Student: The target is a DUF4129 domain-containing protein, or possibly one domain of it, and the starting design is an 89-residue minibinder.

Target: MAKKKKQKKKKKGPEINVKERLQNVKVLVETNRSKEAIAYIYLVYDDLINNKFNKPRLVHQTIREYAIKCVNELEKSLKPELVYPFIKKIEDIIYGGIEPTNKELNFAIDLFSNLYRDITGNNLSFTL

Starting binder: MKEELKKFKKAIKKFKKKVSGEDRKKAEKLYKDAEKLLKSFDKYSRRFMTRSLDTAFAFLDIIRKKNSEEFKDLEKVAESFISELLKRV

This is the structural model for those sequences.
Amino acid sequence: MAKKKKQKKKKKGPEINVKERLQNVKVLVETNRSKEAIAYIYLVYDDLINNKFNKPRLVHQTIREYAIKCVNELEKSLKPELVYPFIKKIEDIIYGGIEPTNKELNFAIDLFSNLYRDITGNNLSFTL
Amino acid sequence: MKEELKKFKKAIKKFKKKVSGEDRKKAEKLYKDAEKLLKSFDKYSRRFMTRSLDTAFAFLDIIRKKNSEEFKDLEKVAESFISELLKRV
């Protein structure tokens, strides 16, 4: 009997961890924690940038200050037209006191997906 | 934050004592991960934040699949820890 051999698992990289982490956004949304979901999406972004470019966000940097520093120092790898709309959306939700709808969450995820593709070369297919 | 991590570690310990097989193996790994986070506690590190969240969500995935009222209090401890971490983004 010909049997299918198990494929060896590929070693997980930062891109695979991002896809797995974004499933947790659904957990937060399902438990009525939509603002926490936005904070988590930002943290996934933050960690991707640090892992890919070895550029950690410093203790006292705001998300805006970190975004500006990263765009200025990584201009060939990070496009301001992709970074700034994403960061602005995150700021508006976290600091503006608005409760995000699922439509706004998906919009933020779409903005992150465009960044992810530009940074990694890989597509990110995820919606709520 | 350190007290929330201690409570979370204790919740994993309680859960692993009440389960067997693959669930117990997974809970043991998560307990060791929580021990490492507590021993090298650095609430300001972005890596501490992401590893803590990864551990807490992994625990929620296991405990929710048991779908048992006996674990609801432990589930709430993990959810509270996640909320505390996400306040500091």
């Amino acid at each position: 009997m010909a049997k299918k051999k198990k494929q060896k698992k590929k070693k997980k990289g930062p891109e695979i961890n991002v896809k797995e982490r974004l499933q947790n956004v659904k957990v937060l949304v399902e438990t009525n924690r939509s603002k926490e979901a936005i904070a988590y999406i930002y943290l996934v972004y933050d960690d991707l940038i640090n892992n890919k470019f070895n550029k950690p966000r410093l203790v006292h940097q705001t998300i805006r200050e970190y975004a500006i520093k990263c765009v200025n120092e990584l201009e060939k790898s990070l496009k301001p037209e992709l970074v700034y709309p994403f960061i602005k959306k995150i700021e508006d939700i976290i600091y503006g006191g608005i409760e995000p709808t699922n439509k706004e969450l998906n919009f933020a995820i779409d903005l992150f997906s465009n960044l992810y593709r530009d940074i990694t070369g890989n597509n990110l297919s995820f919606t709520l | 934050m350190k007290e929330e991590l201690k409570k979370f570690k204790k919740a994993i310990k309680k859960f692993k004592k009440k389960v067997s097989g693959e669930d117990r193996k997974k809970a043991e790994k998560l307990y060791k991960d929580a021990e490492k986070l507590l021993k090298s506690f650095d609430k300001y590190s972005r890596r501490f934040m992401t590893r803590s969240l990864d551990t807490a969500f992994a625990f929620l995935d296991i405990i929710r699949k048991k779908n048992s009222e006996e674990f609801k209090d432990l589930e709430k401890v993990a959810e509270s820890f996640i909320s505390e971490l996400l306040k500091r983004v």

What is the site like?

Tutor: It is mostly helical. The target offers nonpolar surface at L28, A39, Y40 and L43, alongside charged residues such as R21, R33, E36, D46, D47 and R57. The binder meets it mainly with helices 3 and 4. All structures and outcomes here are computed predictions, untested by experiment.

Student: Is the L53W variant predicted to bind more weakly than the starting design, or more strongly?

Tutor: Far more weakly, the prediction says. The binder's L53, in helix 3, rests against the target's Y40. With tryptophan, no reliable bound arrangement emerges, so I can only infer that the large ring lacks room.

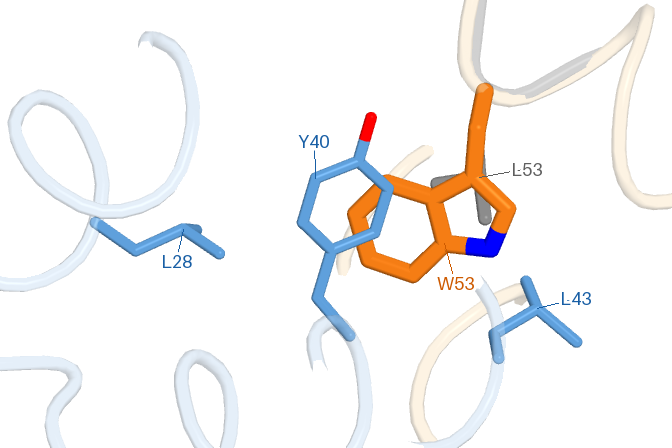
L53W overlaid on the starting pose near target L28, Y40 and L43, with the old side chain gray, the new one orange and target residues blue. Dashes in these pictures mark polar contacts in a single prediction; the text goes by what most predictions agree on, which may be fewer bonds.

Student: Briefly, R46L and binding?

Tutor: No predicted effect. In helix 3, the arginine forms a salt bridge with the target's D46 but lies near its positive R57. Leucine instead lies against target L43, D46, D47 and N50. The gains and losses may cancel, and the starting design remains the incumbent.

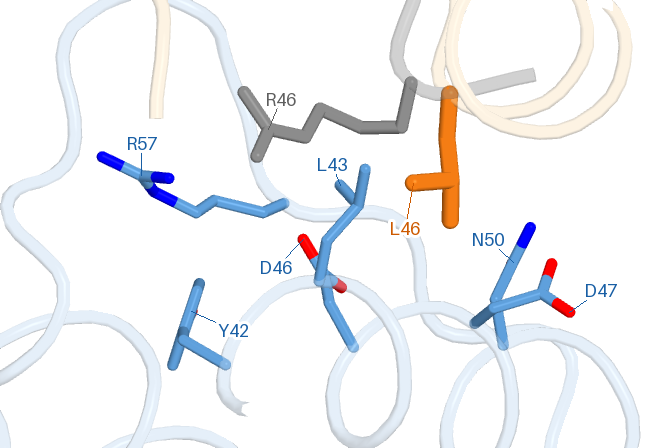
R46L with target L43, D46, D47, N50 and R57.

Student: T50E: keep or toss?

Tutor: Toss; predicted binding worsens. This helix 3 threonine touches the target's L43 and D47. Glutamate pairs with target R21 but brings negative charge close to D47, which may outweigh the new attraction. The binder's F57 and L86 also lose some packing.

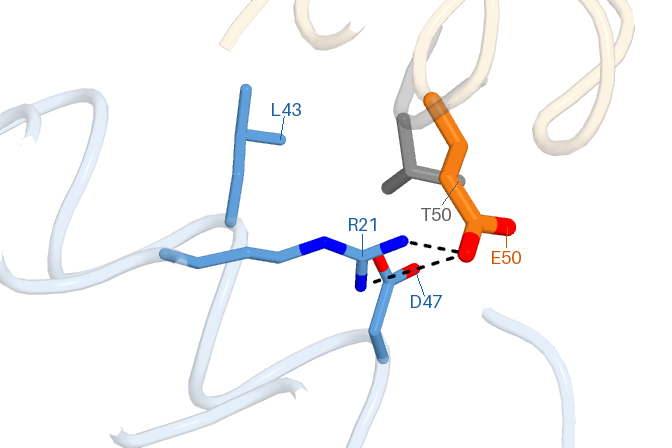
T50E with target R21, L43 and D47.

Student: Is S83D better, worse or the same for predicted binding?

Tutor: Worse, as modelled. The serine, in helix 4, hydrogen bonds to the target's E36. Aspartate gains a salt bridge to target R33, but trades that hydrogen bond for likely repulsion from E36.

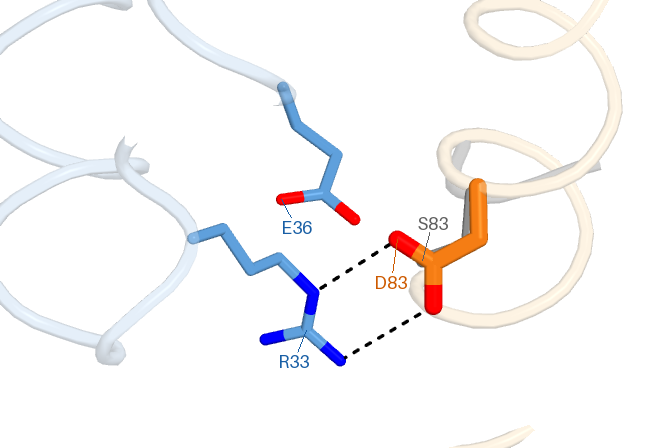
S83D with target R33 and E36.

Student: Which describes E79L in the predictions, a stronger binder or a weaker one?

Tutor: A stronger one, by prediction, so it becomes the incumbent. The helix 4 glutamate has a salt bridge with the target's R33. Leucine gives that up but still lies against R33 and adds target T31, while the binder's R64 meets target V27. Some packing by the binder's F57 and L86 is lost. Covering the nonpolar parts of T31 and R33 may be worth more than the charge pair.

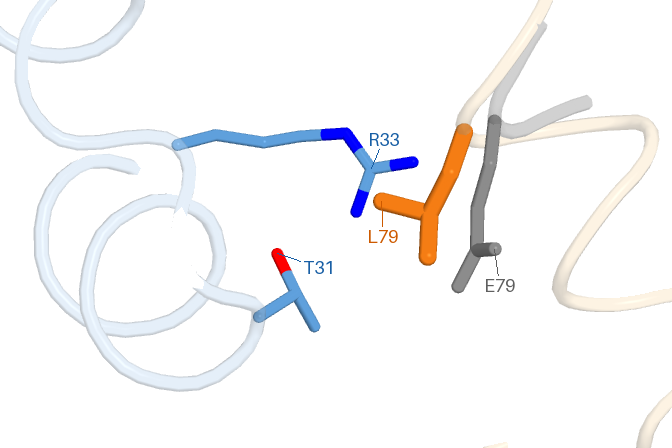
E79L with target T31 and R33.

Student: Tell me what R46F does to computed affinity.

Tutor: It raises predicted affinity, and the incumbent now carries E79L+R46F. Phenylalanine gives up the salt bridge to the target's D46 and settles against its R57, while the binder's R47 picks up a hydrogen bond to target N51. Removing the charge is probably not the whole story, since leucine does that too. An aromatic face suits an arginine neighbor, which may supply the benefit.

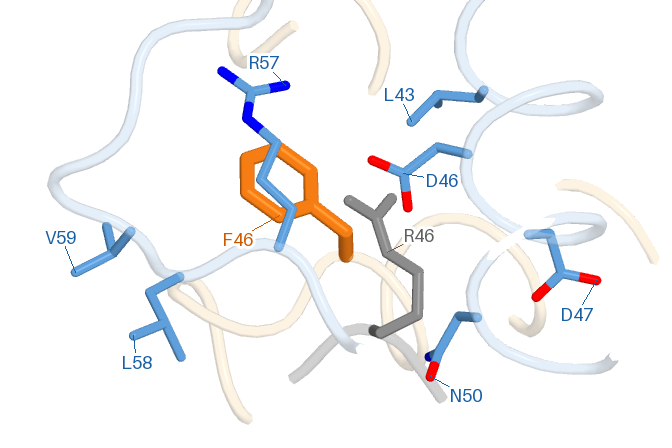
R46F with target L43, D46, D47 and R57.

Student: Is R51Y expected to bind more weakly than the incumbent, or more strongly?

Tutor: Probably neither, so the arginine stays. From helix 3, it pairs with the target's D47 but sits near its positive R21. Tyrosine only grazes R21, plausibly shedding attraction and repulsion in equal measure.

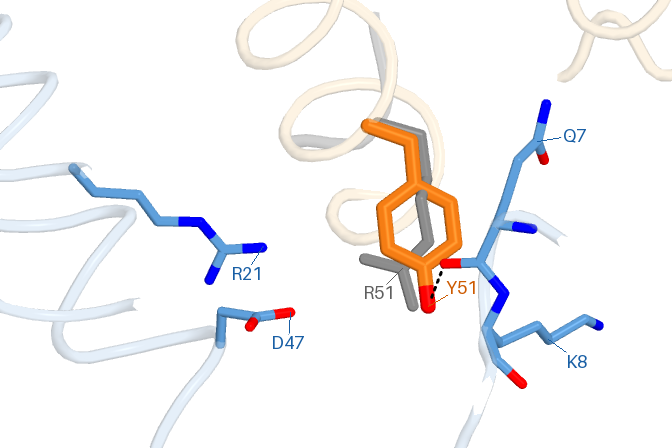
R51Y with target R21 and D47.

Student: What about I82L and binding?

Tutor: The swap is predicted to impair it. Both side chains only brush the target's L28 from helix 4, so local contacts don't explain this. Elsewhere, the binder's F46 shifts from target R57 to D46 and D47, and the binder's Y44 and R47 lose their partners. The altered branching may disturb how the helices sit.

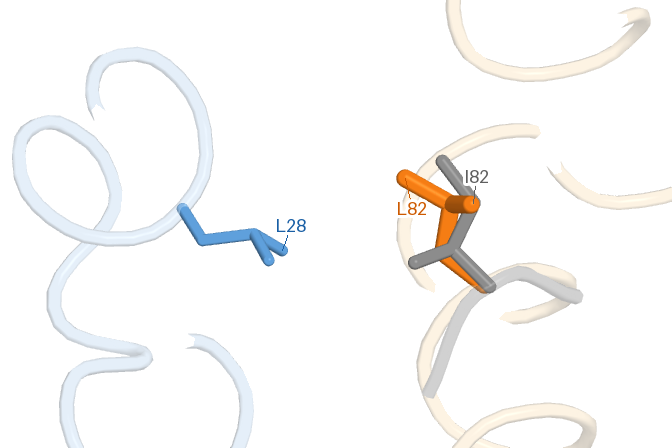
I82L with target L28.

Student: Keep or toss Y44F?

Tutor: Either; computed binding is unaffected, and the incumbent keeps tyrosine. Both rings lie against the target's V59 from a binder loop, suggesting the hydroxyl is dispensable. A new contact between the binder's M49 and target L43 brings no evident gain.

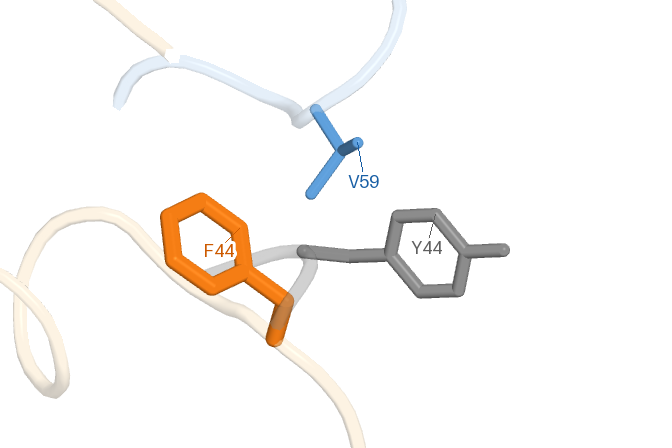
Y44F with target V59.

Student: Is V89W better, worse or the same?

Tutor: Far worse, in the prediction. The binder's C-terminal valine nestles against target A39, Y42 and L43, and its backbone hydrogen bonds to target R57. Tryptophan reaches farther, to target I63 and I94, but that bond disappears. The binder's F46 also leaves R57, and its R47 lets go of target N51. The extra bulk seems to displace useful neighbors.

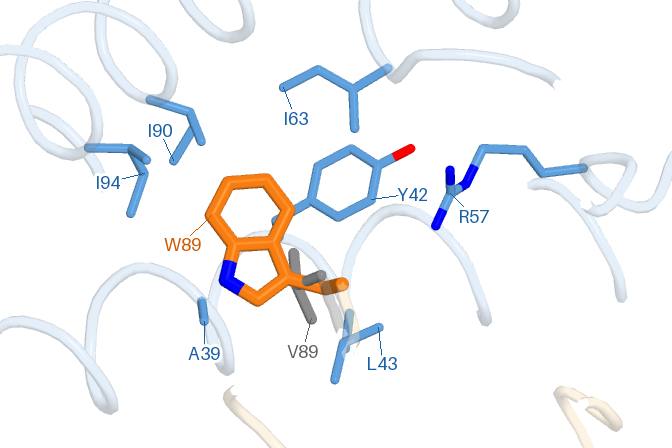
V89W with target A39, Y42, L43, R57, I63 and I94.

Student: Is D54E modelled as a stronger binder or a weaker one?

Tutor: A weaker one, computationally. Both acids form a salt bridge from helix 3 to the target's R21, but with glutamate the binder's T50 loses touch with target D47. The longer side chain may preserve the pairing at the cost of fit.

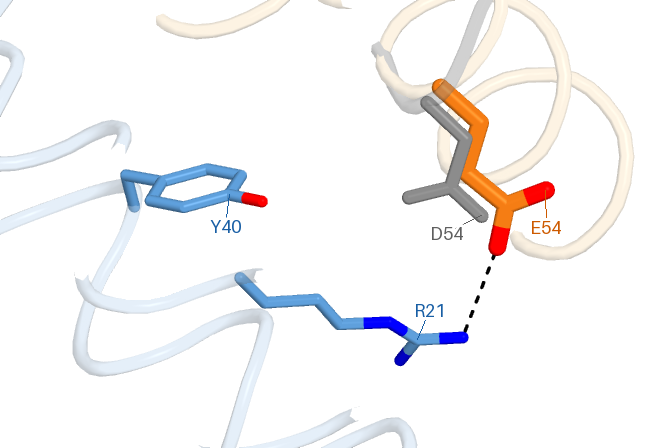
D54E with target R21 and Y40.

Student: What does F57L do to modelled affinity?

Tutor: It lowers predicted affinity. The helix 3 phenylalanine lies against the target's N24, L28 and Y40, and so does leucine. Some contacts appear nearby, but the binder's L79 loses target T31, and its S83 loses a hydrogen bond to target R33. Perhaps the broad ring fills this spot better and helps position helix 4.

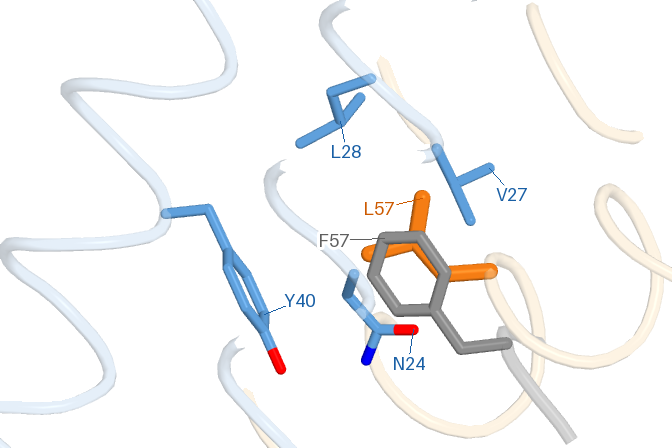
F57L with target N24, V27, L28 and Y40.

Student: Is F46W predicted to bind more weakly or more strongly?

Tutor: More weakly, as modelled. Tryptophan keeps the contact with the target's R57, hydrogen bonds to its backbone and touches target L43. Yet the binder's R47 loses its bond to target N51. Aromatic character alone seems insufficient here; ring size probably matters too.

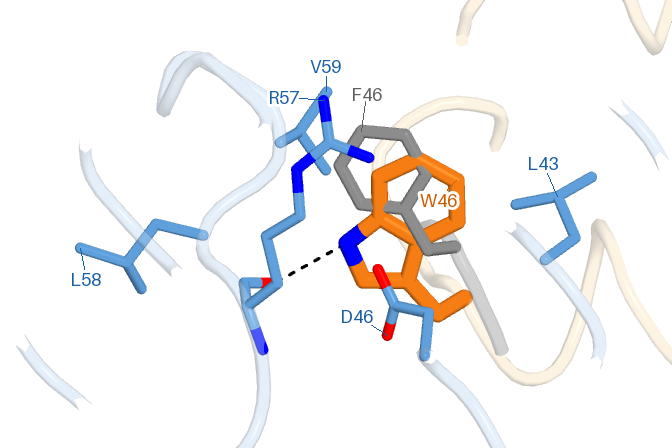
F46W with target L43, D46 and R57.

Student: Briefly, L86F and binding?

Tutor: It impairs predicted binding severely. The helix 4 leucine fits against the target's E36, A39 and Y40. Phenylalanine adds target L28 and L43, but the binder's V89 loses both its contact with target Y42 and its backbone bond to target R57. The ring may pry the binder's end away.

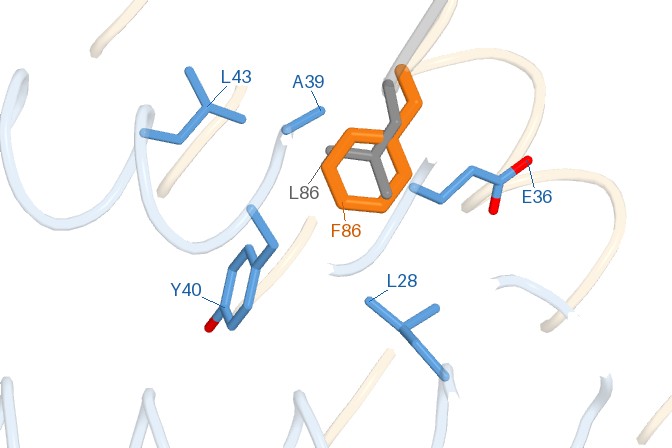
L86F with target L28, E36, A39, Y40 and L43.

Student: R47K: keep or toss?

Tutor: Either, as predicted binding holds steady, and the arginine stays. Both side chains hydrogen bond from helix 3 to the target's N51, so either long donor appears to serve.

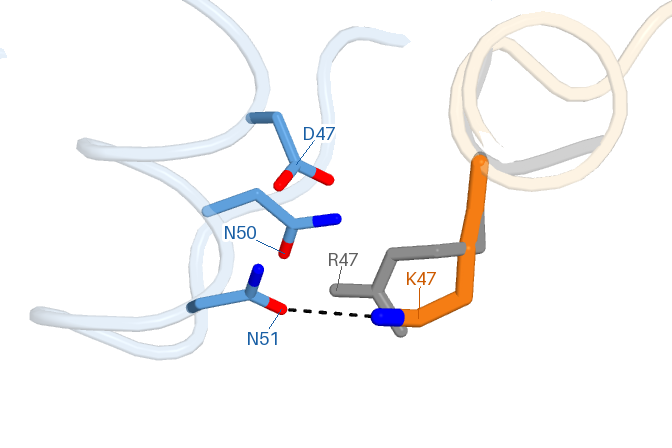
R47K with target D47, N50 and N51.

Student: Is D54V better, worse or the same?

Tutor: Worse, as computed. Valine cannot replace the salt bridge to the target's R21 and finds no lasting partner. The binder's R47 and T50 also lose target N51 and D47, respectively, suggesting that aspartate steadies this stretch of helix.

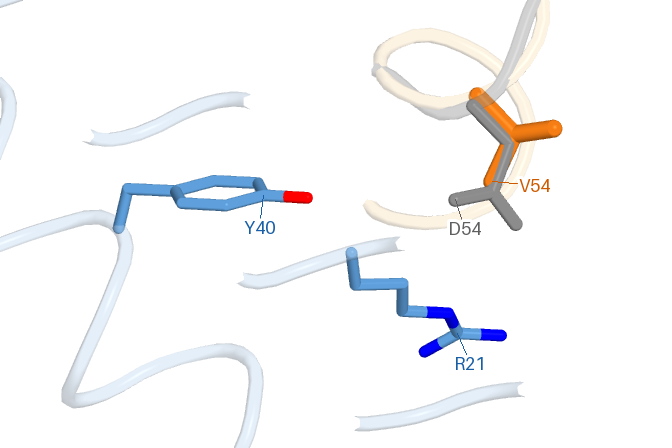
D54V with target R21 and Y40.

Student: Is D54Q expected to be a stronger binder or a weaker one?

Tutor: A weaker one, by prediction. Glutamine is polar but uncharged and makes no stable contact in place of the bridge to target R21. The same neighboring contacts go as with valine. Since glutamate also falls short, this position seems to need both negative charge and short reach.

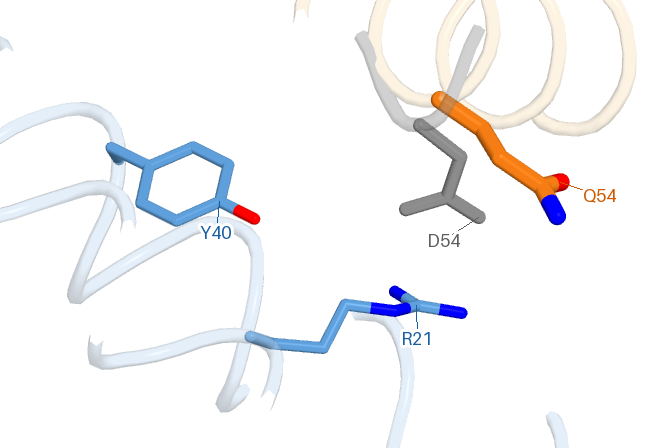
D54Q with target R21 and Y40.

Student: Tell me what T50N does to computed affinity.

Tutor: It leaves predicted affinity about unchanged, so threonine stays. Asparagine keeps the contact with the target's D47, touches its L43, and hydrogen bonds to its R21 and the L43 backbone. The binder's L79 loses target T31, possibly offsetting that. Unlike glutamate, a neutral polar residue seems tolerated beside D47.

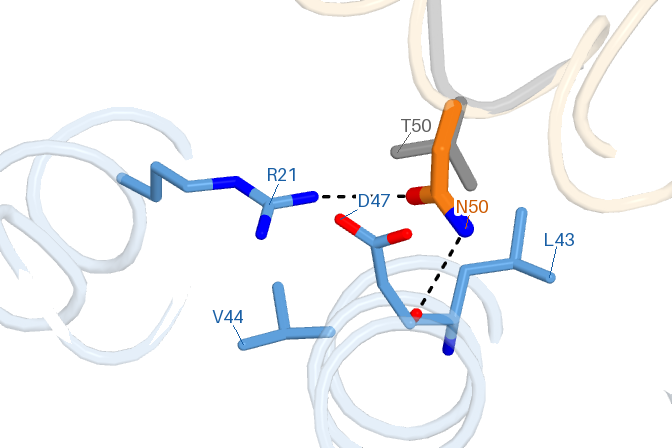
T50N with target R21, L43 and D47.

Student: Is R64M expected to bind more weakly or more strongly?

Tutor: Probably neither, and the incumbent stands. The helix 3 arginine lies against the target's V27 and pairs with its E30. Methionine only skims target V27 and T31, while the binder's F57 regains V27. That may compensate, or the salt bridge may add little.

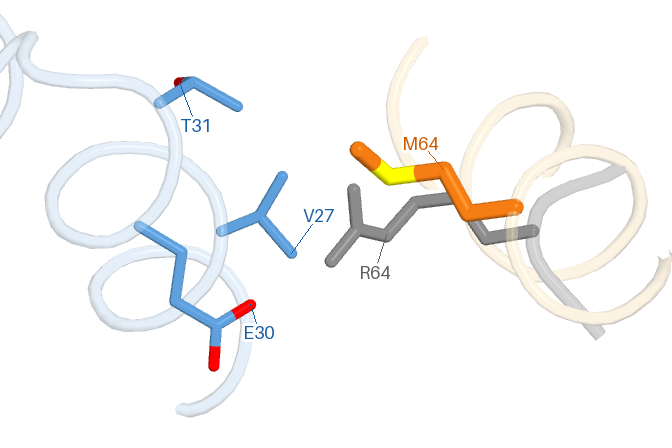
R64M with target V27, E30 and T31.

Student: Which design is best overall?

Tutor: E79L+R46F, which is predicted to bind far better than the start, with a confidently modelled interface.

Final binder: MKEELKKFKKAIKKFKKKVSGEDRKKAEKLYKDAEKLLKSFDKYSFRFMTRSLDTAFAFLDIIRKKNSEEFKDLEKVALSFISELLKRV

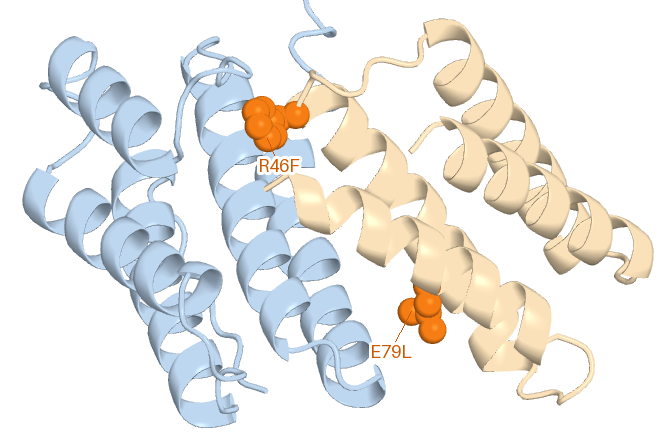
The final complex, with the target pale blue, the binder pale orange and the side chains of the E79L and R46F swaps as orange spheres.

Student: So what does this target want from a binder?

Tutor: The predictions favor a closely fitted nonpolar center: the binder's L53, F57, L86 and V89 over the target surface around L28, A39, Y40 and L43. Around it, they favor leucine at binder position 79 against target T31 and R33, and phenylalanine at 46 against target R57. They also favor a short acid at 54 for target R21, serine at 83 for target E36, a neutral polar residue at 50, and isoleucine at 82. Binder positions 44, 47, 51 and 64 tolerate the swaps tried.

They disfavor large rings at binder positions 53, 86 and 89 most of all, along with tryptophan at 46, a smaller side chain at 57, and acids beside the target's E36 or D47. In these models, extra contacts are no guarantee of a gain, especially when they cost neighboring residues their own.